Interviewer: The starting design is a nanobody against a glutaredoxin family protein from a Poribacteria bacterium.

The target sequence, possibly one domain of the protein, is: MVQQEVIIYTKRGDISSELLKKRFNREGVKYKEFDVSTDAEARKEMLELSGGQDIVPVVVMGERVLVGLESGR

The nanobody sequence is: QVQLVESGGGPVEAGGSLRLSCAASGRTDSIKLMAWFRQAPGKEREFLSVLLMRRGLASIADSVKGRFTMSRDPAKITVYLQMNGLKPEDTAVYYCAALRGYVSQDLSIPEDYDDWGQGTQVTVSS

Here is the predicted structure of the unmutated complex.
Amino acid sequence: MVQQEVIIYTKRGDISSELLKKRFNREGVKYKEFDVSTDAEARKEMLELSGGQDIVPVVVMGERVLVGLESGR
Amino acid sequence: QVQLVESGGGPVEAGGSLRLSCAASGRTDSIKLMAWFRQAPGKEREFLSVLLMRRGLASIADSVKGRFTMSRDPAKITVYLQMNGLKPEDTAVYYCAALRGYVSQDLSIPEDYDDWGQGTQVTVSS
Repeated sequence: MVQQEVIIYTKRGDISSELLKKRFNREGVKYKEFDVSTDAEARKEMLELSGGQDIVPVVVMGERVLVGLESGR
Repeated sequence: QVQLVESGGGPVEAGGSLRLSCAASGRTDSIKLMAWFRQAPGKEREFLSVLLMRRGLASIADSVKGRFTMSRDPAKITVYLQMNGLKPEDTAVYYCAALRGYVSQDLSIPEDYDDWGQGTQVTVSS
């Protein structure tokens, strides 16, 4: 099933963000990406979701919010 | 401080569609998330969807993805749940909820939500 749409918050040049996207692309996961280094409103939203943690990636998938969990996996 | 009123429920035939509305009033600028839950008889409240109020992005539970979508009126604090392809198993009271406090990593926990509507009944006949 390749129809999952997730929301991801990433930062340009961040290794963990790039690894997450490579995994999602390989698995056919559809996602909507927001670059928090260039989008101030996306950064505010990311911080609301992460409880103030300034860390990427942040992922919203179904009922789950994942903060930095996909790093280096 | 936030009041939520659901509407749009009612009877519908299997395969049909309904659009639920939730109008928020009061201190609505404090709302971070709005969510839809449902509760079938004898069951616990089930998370359906959430909308991130800052930018209006929605996330949908896997169990209803493809059939349900969540949206909002960008000019108002009103959120919608569009339900298509309804089945008798969708029969439940549907609740709107608002979260103003801390966002946890599990958005399906009803106790984390600060404000609730009284619910609207959806009854899907076979």

How does it sit on the target?

Designer: Mainly through CDR2 and CDR3. All structures and outcomes here come from computation, with effects judged from the modelled interface and not measured by experiment. Numbering is sequential along each chain, not an antibody scheme.

In CDR2, Arg54 and Arg55 meet an acidic patch formed by target Asp39, Glu41, Glu45 and Glu48, mostly on a helix. Binder Leu52 and Leu57 lie against hydrophobic residues nearby. In CDR3, Gln105 and Leu107 make backbone hydrogen bonds with target Val65 and Glu63, and the binder's framework Phe47 also rests on Glu63.

Interviewer: The first trial is R55W. What happens?

Designer: Binder Arg55 forms salt bridges with target Asp39 and Glu45, makes a backbone hydrogen bond to Glu45, and packs against Phe34, Glu41, Ala42 and Glu45. With tryptophan, predicted affinity falls sharply. The variant cannot be placed reliably on the target. A bulky, neutral ring is probably a poor substitute for a flexible positive side chain among carboxylates.

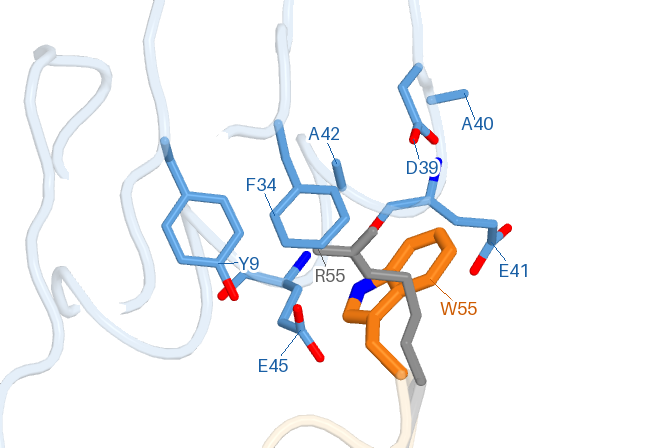
R55W is laid onto the parent's pose, with the old side chain gray, the new one orange, and target residues including Phe34, Asp39 and Glu45 blue. Here and below, any dashes link polar atoms that lie close in one sampled model; the description keeps to bonds found in a majority of the models.

Interviewer: And R54Y, next door?

Designer: Binder Arg54 pairs with target Glu41 and Glu48 and lies against Glu45 and the like-charged Lys44. The edit ranks far worse. Tyrosine touches Glu45 and Glu48 and makes a backbone hydrogen bond to Glu45, but the salt bridges vanish. Binder Arg55 also loses its bridge to Glu45 and its packing against Glu41 and Ala42. Charge pairing here seems to outweigh any repulsion from Lys44.

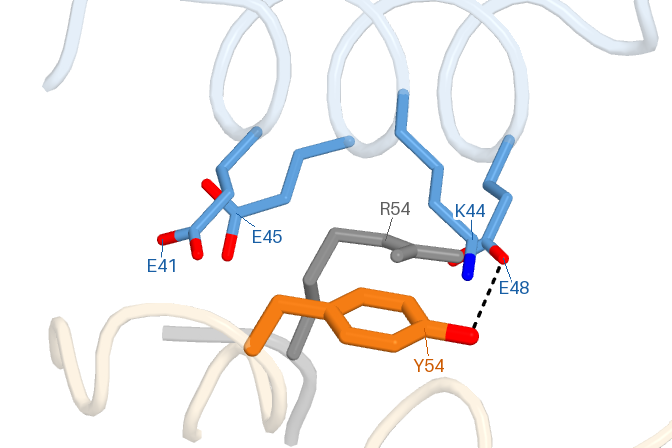
R54Y is shown with target Glu41, Lys44, Glu45 and Glu48.

Interviewer: What does L52W do?

Designer: Binder Leu52 rests against Glu45 and Leu49 on the target helix. Tryptophan is strongly disfavored by the calculation. No trustworthy pose emerges, so I can only infer that this spot suits leucine's size and shape better than a broad ring.

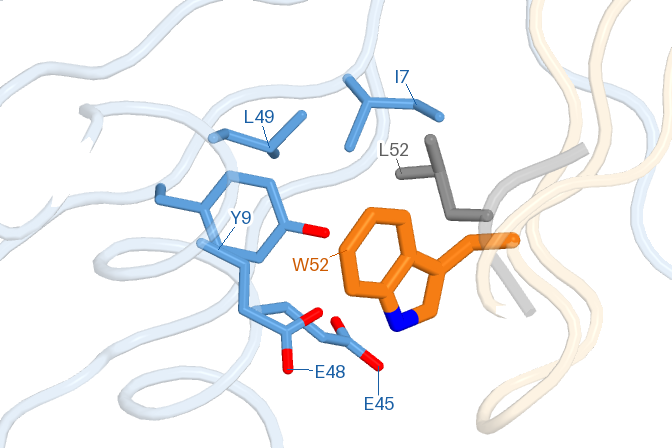
L52W appears near target Ile7, Tyr9, Glu45 and Leu49.

Interviewer: How about Q105W in CDR3?

Designer: Binder Gln105 packs against target Val65, and their backbones share a hydrogen bond. The variant is predicted to bind much more weakly. The hydrogen bond survives, but tryptophan packs against target Arg64 instead of Val65. The side chain apparently matters even where the hydrogen bond belongs to the backbone.

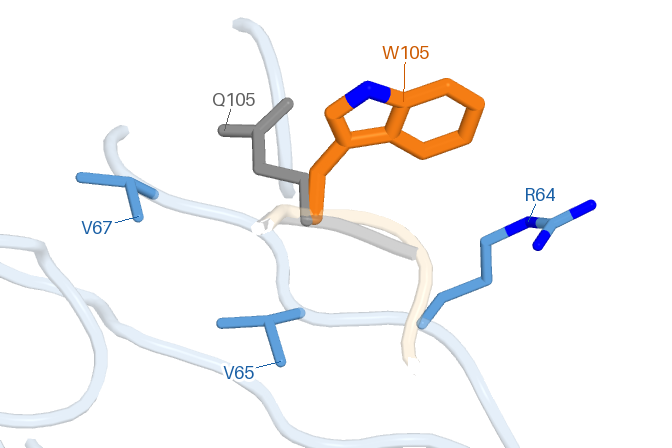
Q105W is drawn beside target Arg64, Val65 and Val67.

Interviewer: What comes of R55G?

Designer: Binder Arg55 reaches target Asp39 and Glu45 with its charge and lies along Phe34 and the helix. Glycine ranks far worse, and the complex has no dependable arrangement. Since both a large ring and no side chain fare badly, losing arginine's own interactions is the likeliest common cause.

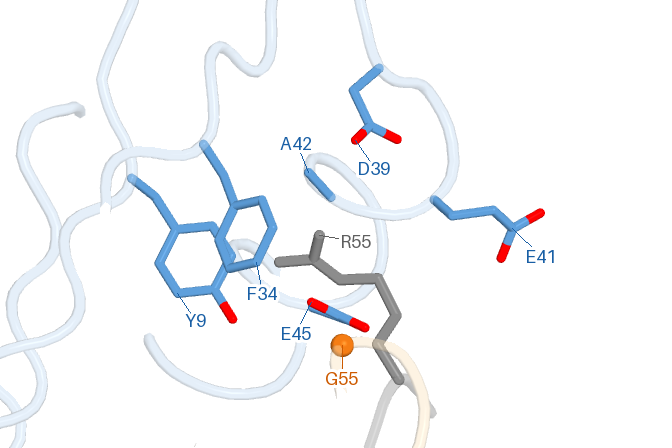
R55G is shown among target Phe34, Asp39, Glu41 and Glu45.

Interviewer: And V103L?

Designer: Binder Val103 touches target Leu49. Predicted affinity falls steeply with leucine, and the binding geometry becomes uncertain. Both residues are hydrophobic, so valine's shorter, beta-branched shape may be what fits this contact or holds the loop.

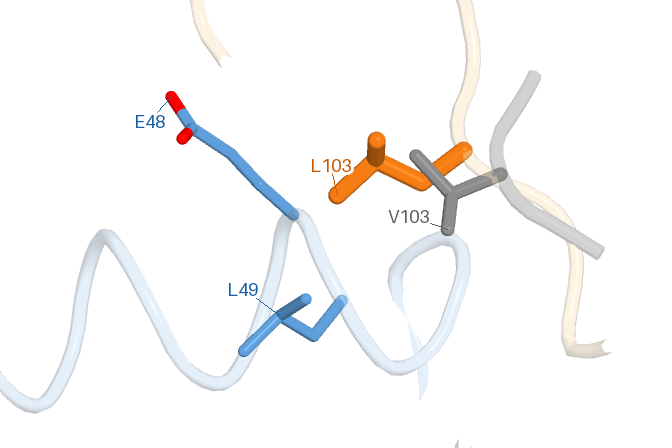
V103L appears with target Glu48 and Leu49.

Interviewer: What about P110V?

Designer: Binder Pro110, in CDR3, has no consistent contact with the target. The edit is favored by the calculation and enters the parent sequence. Valine makes no steady contact either, so the contacts do not explain the gain. Replacing proline might let the loop settle differently.

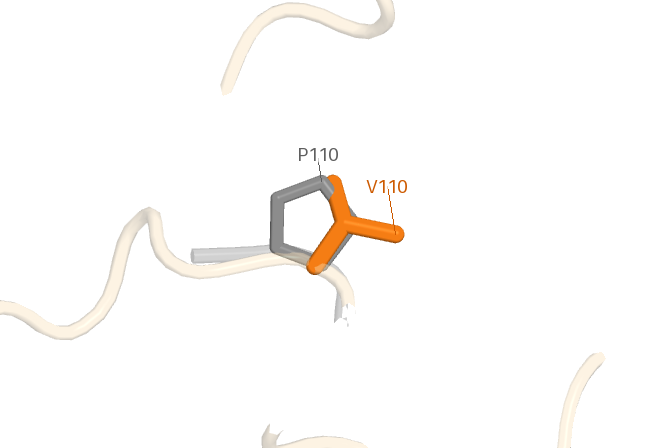
P110V is shown with no target residue close enough to draw.

Interviewer: How does R54K/L57F compare with that parent sequence?

Designer: Binder Arg54 bridges to target Glu41 and Glu48, while binder Leu57 sits on the target's strand residues Ile7 and Phe34. The pair ranks far worse. Lysine only grazes Glu41 and Glu45, and phenylalanine keeps leucine's partners while adding target Lys32. Binder Leu52 trades target Leu49 for Ile7, and binder Arg55 loses its backbone hydrogen bond to Glu45. Lysine may lack arginine's reach, or the ring may displace CDR2; this trial cannot separate them.

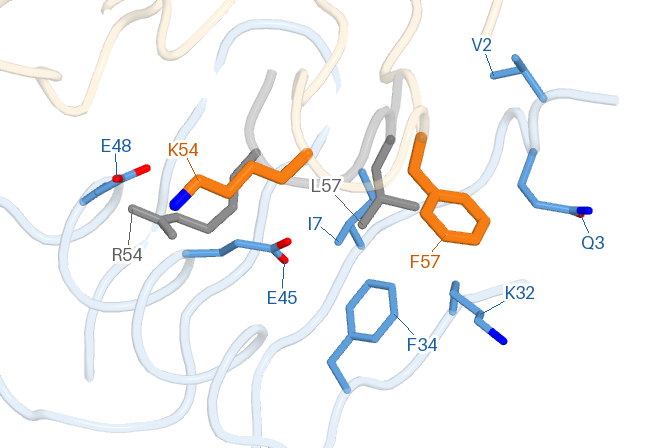
R54K/L57F is drawn with target Ile7, Lys32, Phe34, Glu45 and Glu48.

Interviewer: What happens with R55G/D106E?

Designer: Binder Arg55 pairs with target Asp39 and Glu45, and in this parent sequence binder Asp106 forms a salt bridge with target Arg64. The combination is predicted to bind far more weakly and yields no credible pose. R55G was strongly disfavored alone and could account for that, so the effect of D106E remains unknown.

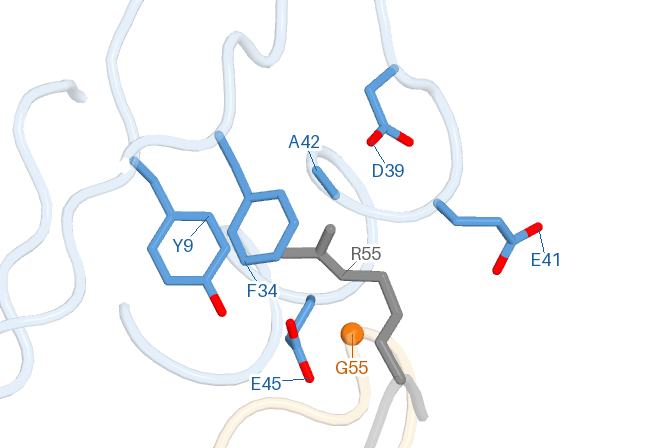
The R55G edit is shown near target Phe34, Asp39, Glu41 and Glu45.

Interviewer: And L52Q/S104G?

Designer: Binder Leu52 contacts target Glu45 and Leu49, while binder Ser104 just brushes target Val65. The calculation strongly disfavors the pair and leaves its placement unresolved. A polar amide may suit the Leu49 contact poorly, and glycine may loosen CDR3, but neither effect is isolated.

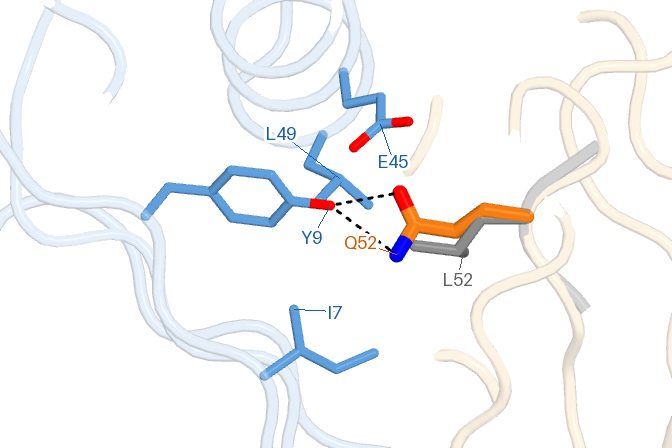
The L52Q edit appears with target Ile7, Tyr9, Glu45 and Leu49.

Interviewer: What does D106L do?

Designer: Binder Asp106 pairs its negative charge with target Arg64. Predicted affinity falls, though less severely than in the earlier losses. Leucine packs against target Glu63 and Arg64, and binder Ser108 gains a hydrogen bond to Glu63, while binder Arg55 loses its backbone hydrogen bond to target Glu45. The new contacts apparently do not make up for that bond and the salt bridge.

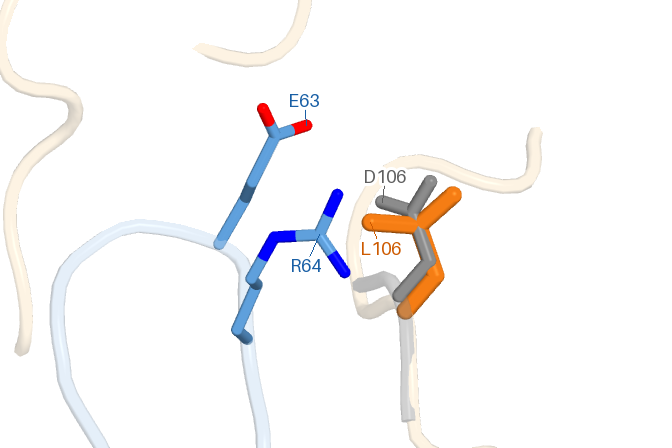
D106L is drawn beside target Glu63 and Arg64.

Interviewer: How does S59Y fare?

Designer: Binder Ser59 hydrogen-bonds to the backbone of target Gly62, in a loop. Tyrosine ranks far worse, with no reliable model of the complex. It also carries a hydroxyl, but on a long ring that probably cannot fit so close to the target backbone.

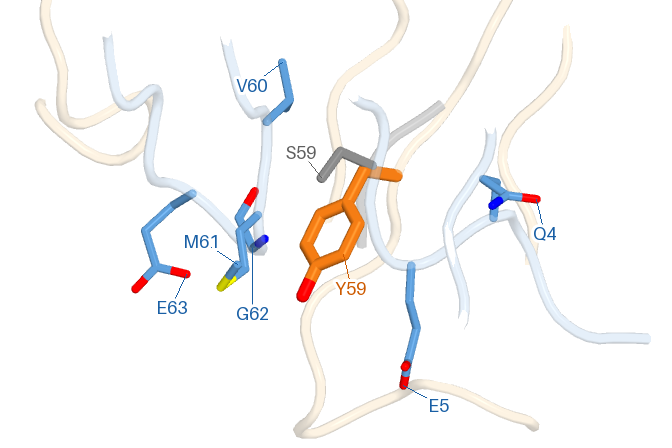
S59Y is shown with target Val60, Met61, Gly62 and Glu63.

Interviewer: What about L52S/L57V?

Designer: Binder Leu52 lies against target Glu45 and Leu49, and binder Leu57 against target Ile7 and Phe34. Predicted affinity falls a long way, and the nanobody's position is uncertain. Both edits remove hydrophobic surface. The other results at position 52 make serine a suspect, although valine could contribute.

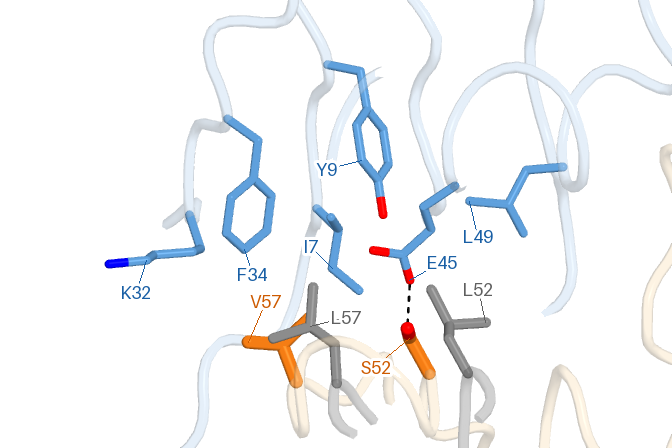
L52S/L57V appears among target Ile7, Phe34, Glu45 and Leu49.

Interviewer: And L52R?

Designer: Binder Leu52 touches both an acidic target residue, Glu45, and a hydrophobic one, Leu49. Arginine is strongly disfavored by the calculation, and no convincing pose results. A nearby acid does not guarantee a place for positive charge. Taken together, the variants suggest that this position needs a medium-sized aliphatic side chain.

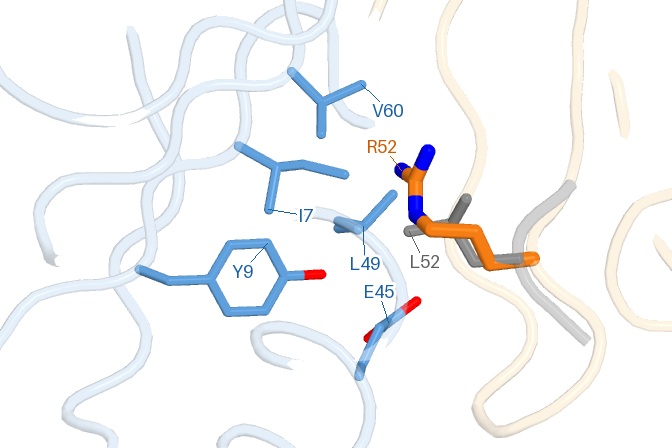
L52R is drawn with target Ile7, Glu45, Leu49 and Val60.

Interviewer: What comes of Q105L?

Designer: Binder Gln105 meets target Val65 through packing and a backbone hydrogen bond. The variant is predicted to bind much more weakly. Leucine keeps both interactions, and binder Lys32 in CDR1 gains contact with target Glu48, so the contacts do not explain the loss. With tryptophan also disfavored, glutamine's polarity may matter.

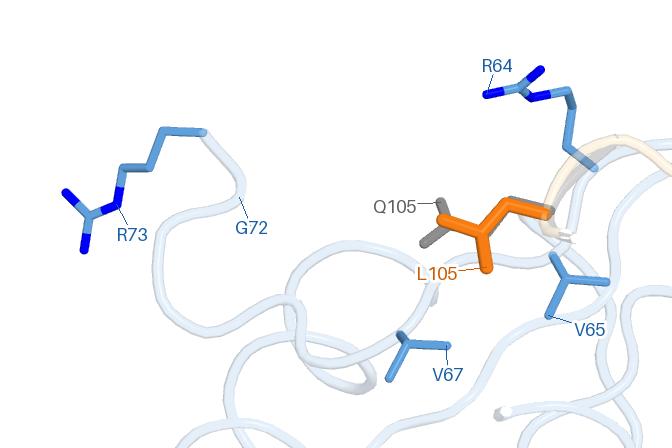
Q105L is shown near target Arg64, Val65 and Val67.

Interviewer: How does Y102T/L107M fare?

Designer: Binder Tyr102 has no lasting target contact. Binder Leu107 packs against target Glu63 and Val65 and shares a backbone hydrogen bond with Glu63. Predicted affinity rises, and both edits join P110V in the parent sequence. Methionine keeps leucine's contacts, and threonine has no steady partner, so the cause is unclear. A more flexible side chain might pack better, but neither edit can be credited alone.

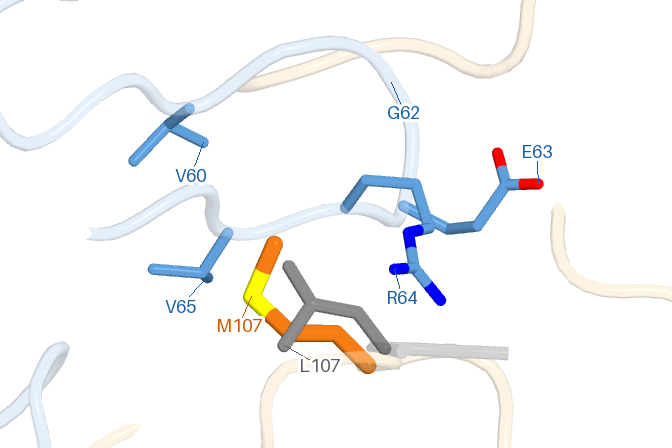
The L107M edit appears with target Glu63, Arg64 and Val65.

Interviewer: What happens with L57A?

Designer: Binder Leu57 rests on target Ile7 and Phe34. The variant is predicted to bind more tightly and becomes the parent sequence. Alanine still touches both. Binder Met53 and Arg54 gain backbone hydrogen bonds to target Glu45, and binder Lys32 meets target Glu48. In exchange, binder Leu52 loses its packing against Glu45, and binder Arg55 its salt bridge to it. The smaller side chain may let CDR2 reseat with its backbone closer to the helix.

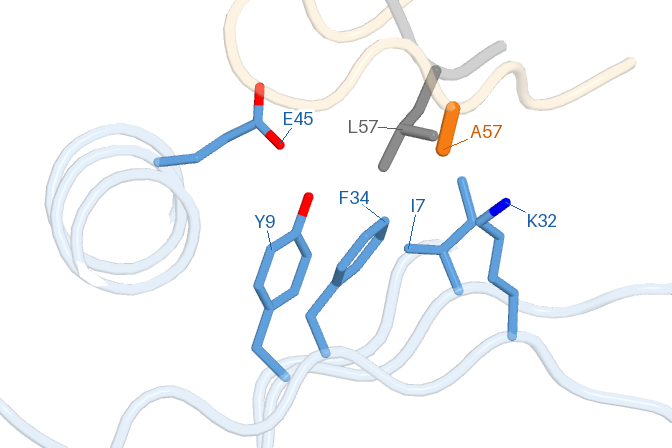
L57A is drawn with target Ile7, Phe34 and Glu45.

Interviewer: Which design ranks best overall?

Designer: The one carrying L57A/Y102T/L107M/P110V. It ranks far better than the start and has a confidently predicted interface, though whether it really binds is unknown.

Its sequence is: QVQLVESGGGPVEAGGSLRLSCAASGRTDSIKLMAWFRQAPGKEREFLSVLLMRRGAASIADSVKGRFTMSRDPAKITVYLQMNGLKPEDTAVYYCAALRGTVSQDMSIVEDYDDWGQGTQVTVSS

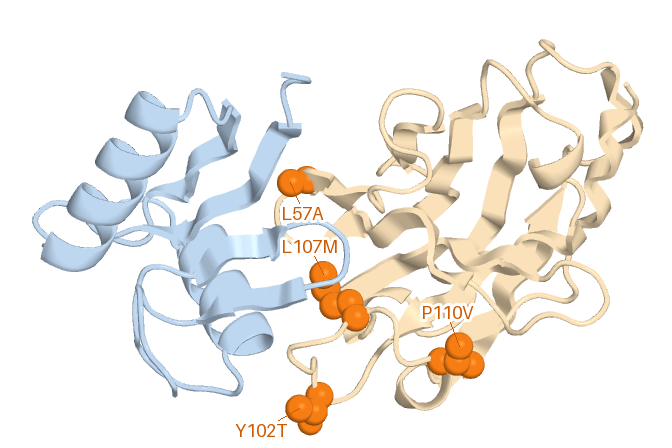
The whole final complex shows the target in pale blue and the binder in pale orange, with side chains that differ from the start as orange spheres.

Interviewer: So what does this target want from a binder?

Designer: The predictions favor arginines at binder positions 54 and 55, facing the target's Asp39, Glu41, Glu45 and Glu48, with the CDR2 backbone hydrogen-bonded to Glu45. Against target Leu49 they favor specific aliphatic shapes: leucine at binder position 52 and valine at 103. Small residues are preferred further along CDR2, with Ala57 over target Ile7 and Phe34, and Ser59 at the backbone of target Gly62.

In CDR3, they favor backbone pairing with target Glu63 and Val65, glutamine at 105, and aspartate at 106 opposite target Arg64. Binder Met107 is favored together with Thr102, and Val110 helps without steady target contact.

The calculations argue against replacing either arginine with a neutral residue, putting aromatic or polar residues at 52, adding bulk at 59 or 103, and making 105 or 106 hydrophobic.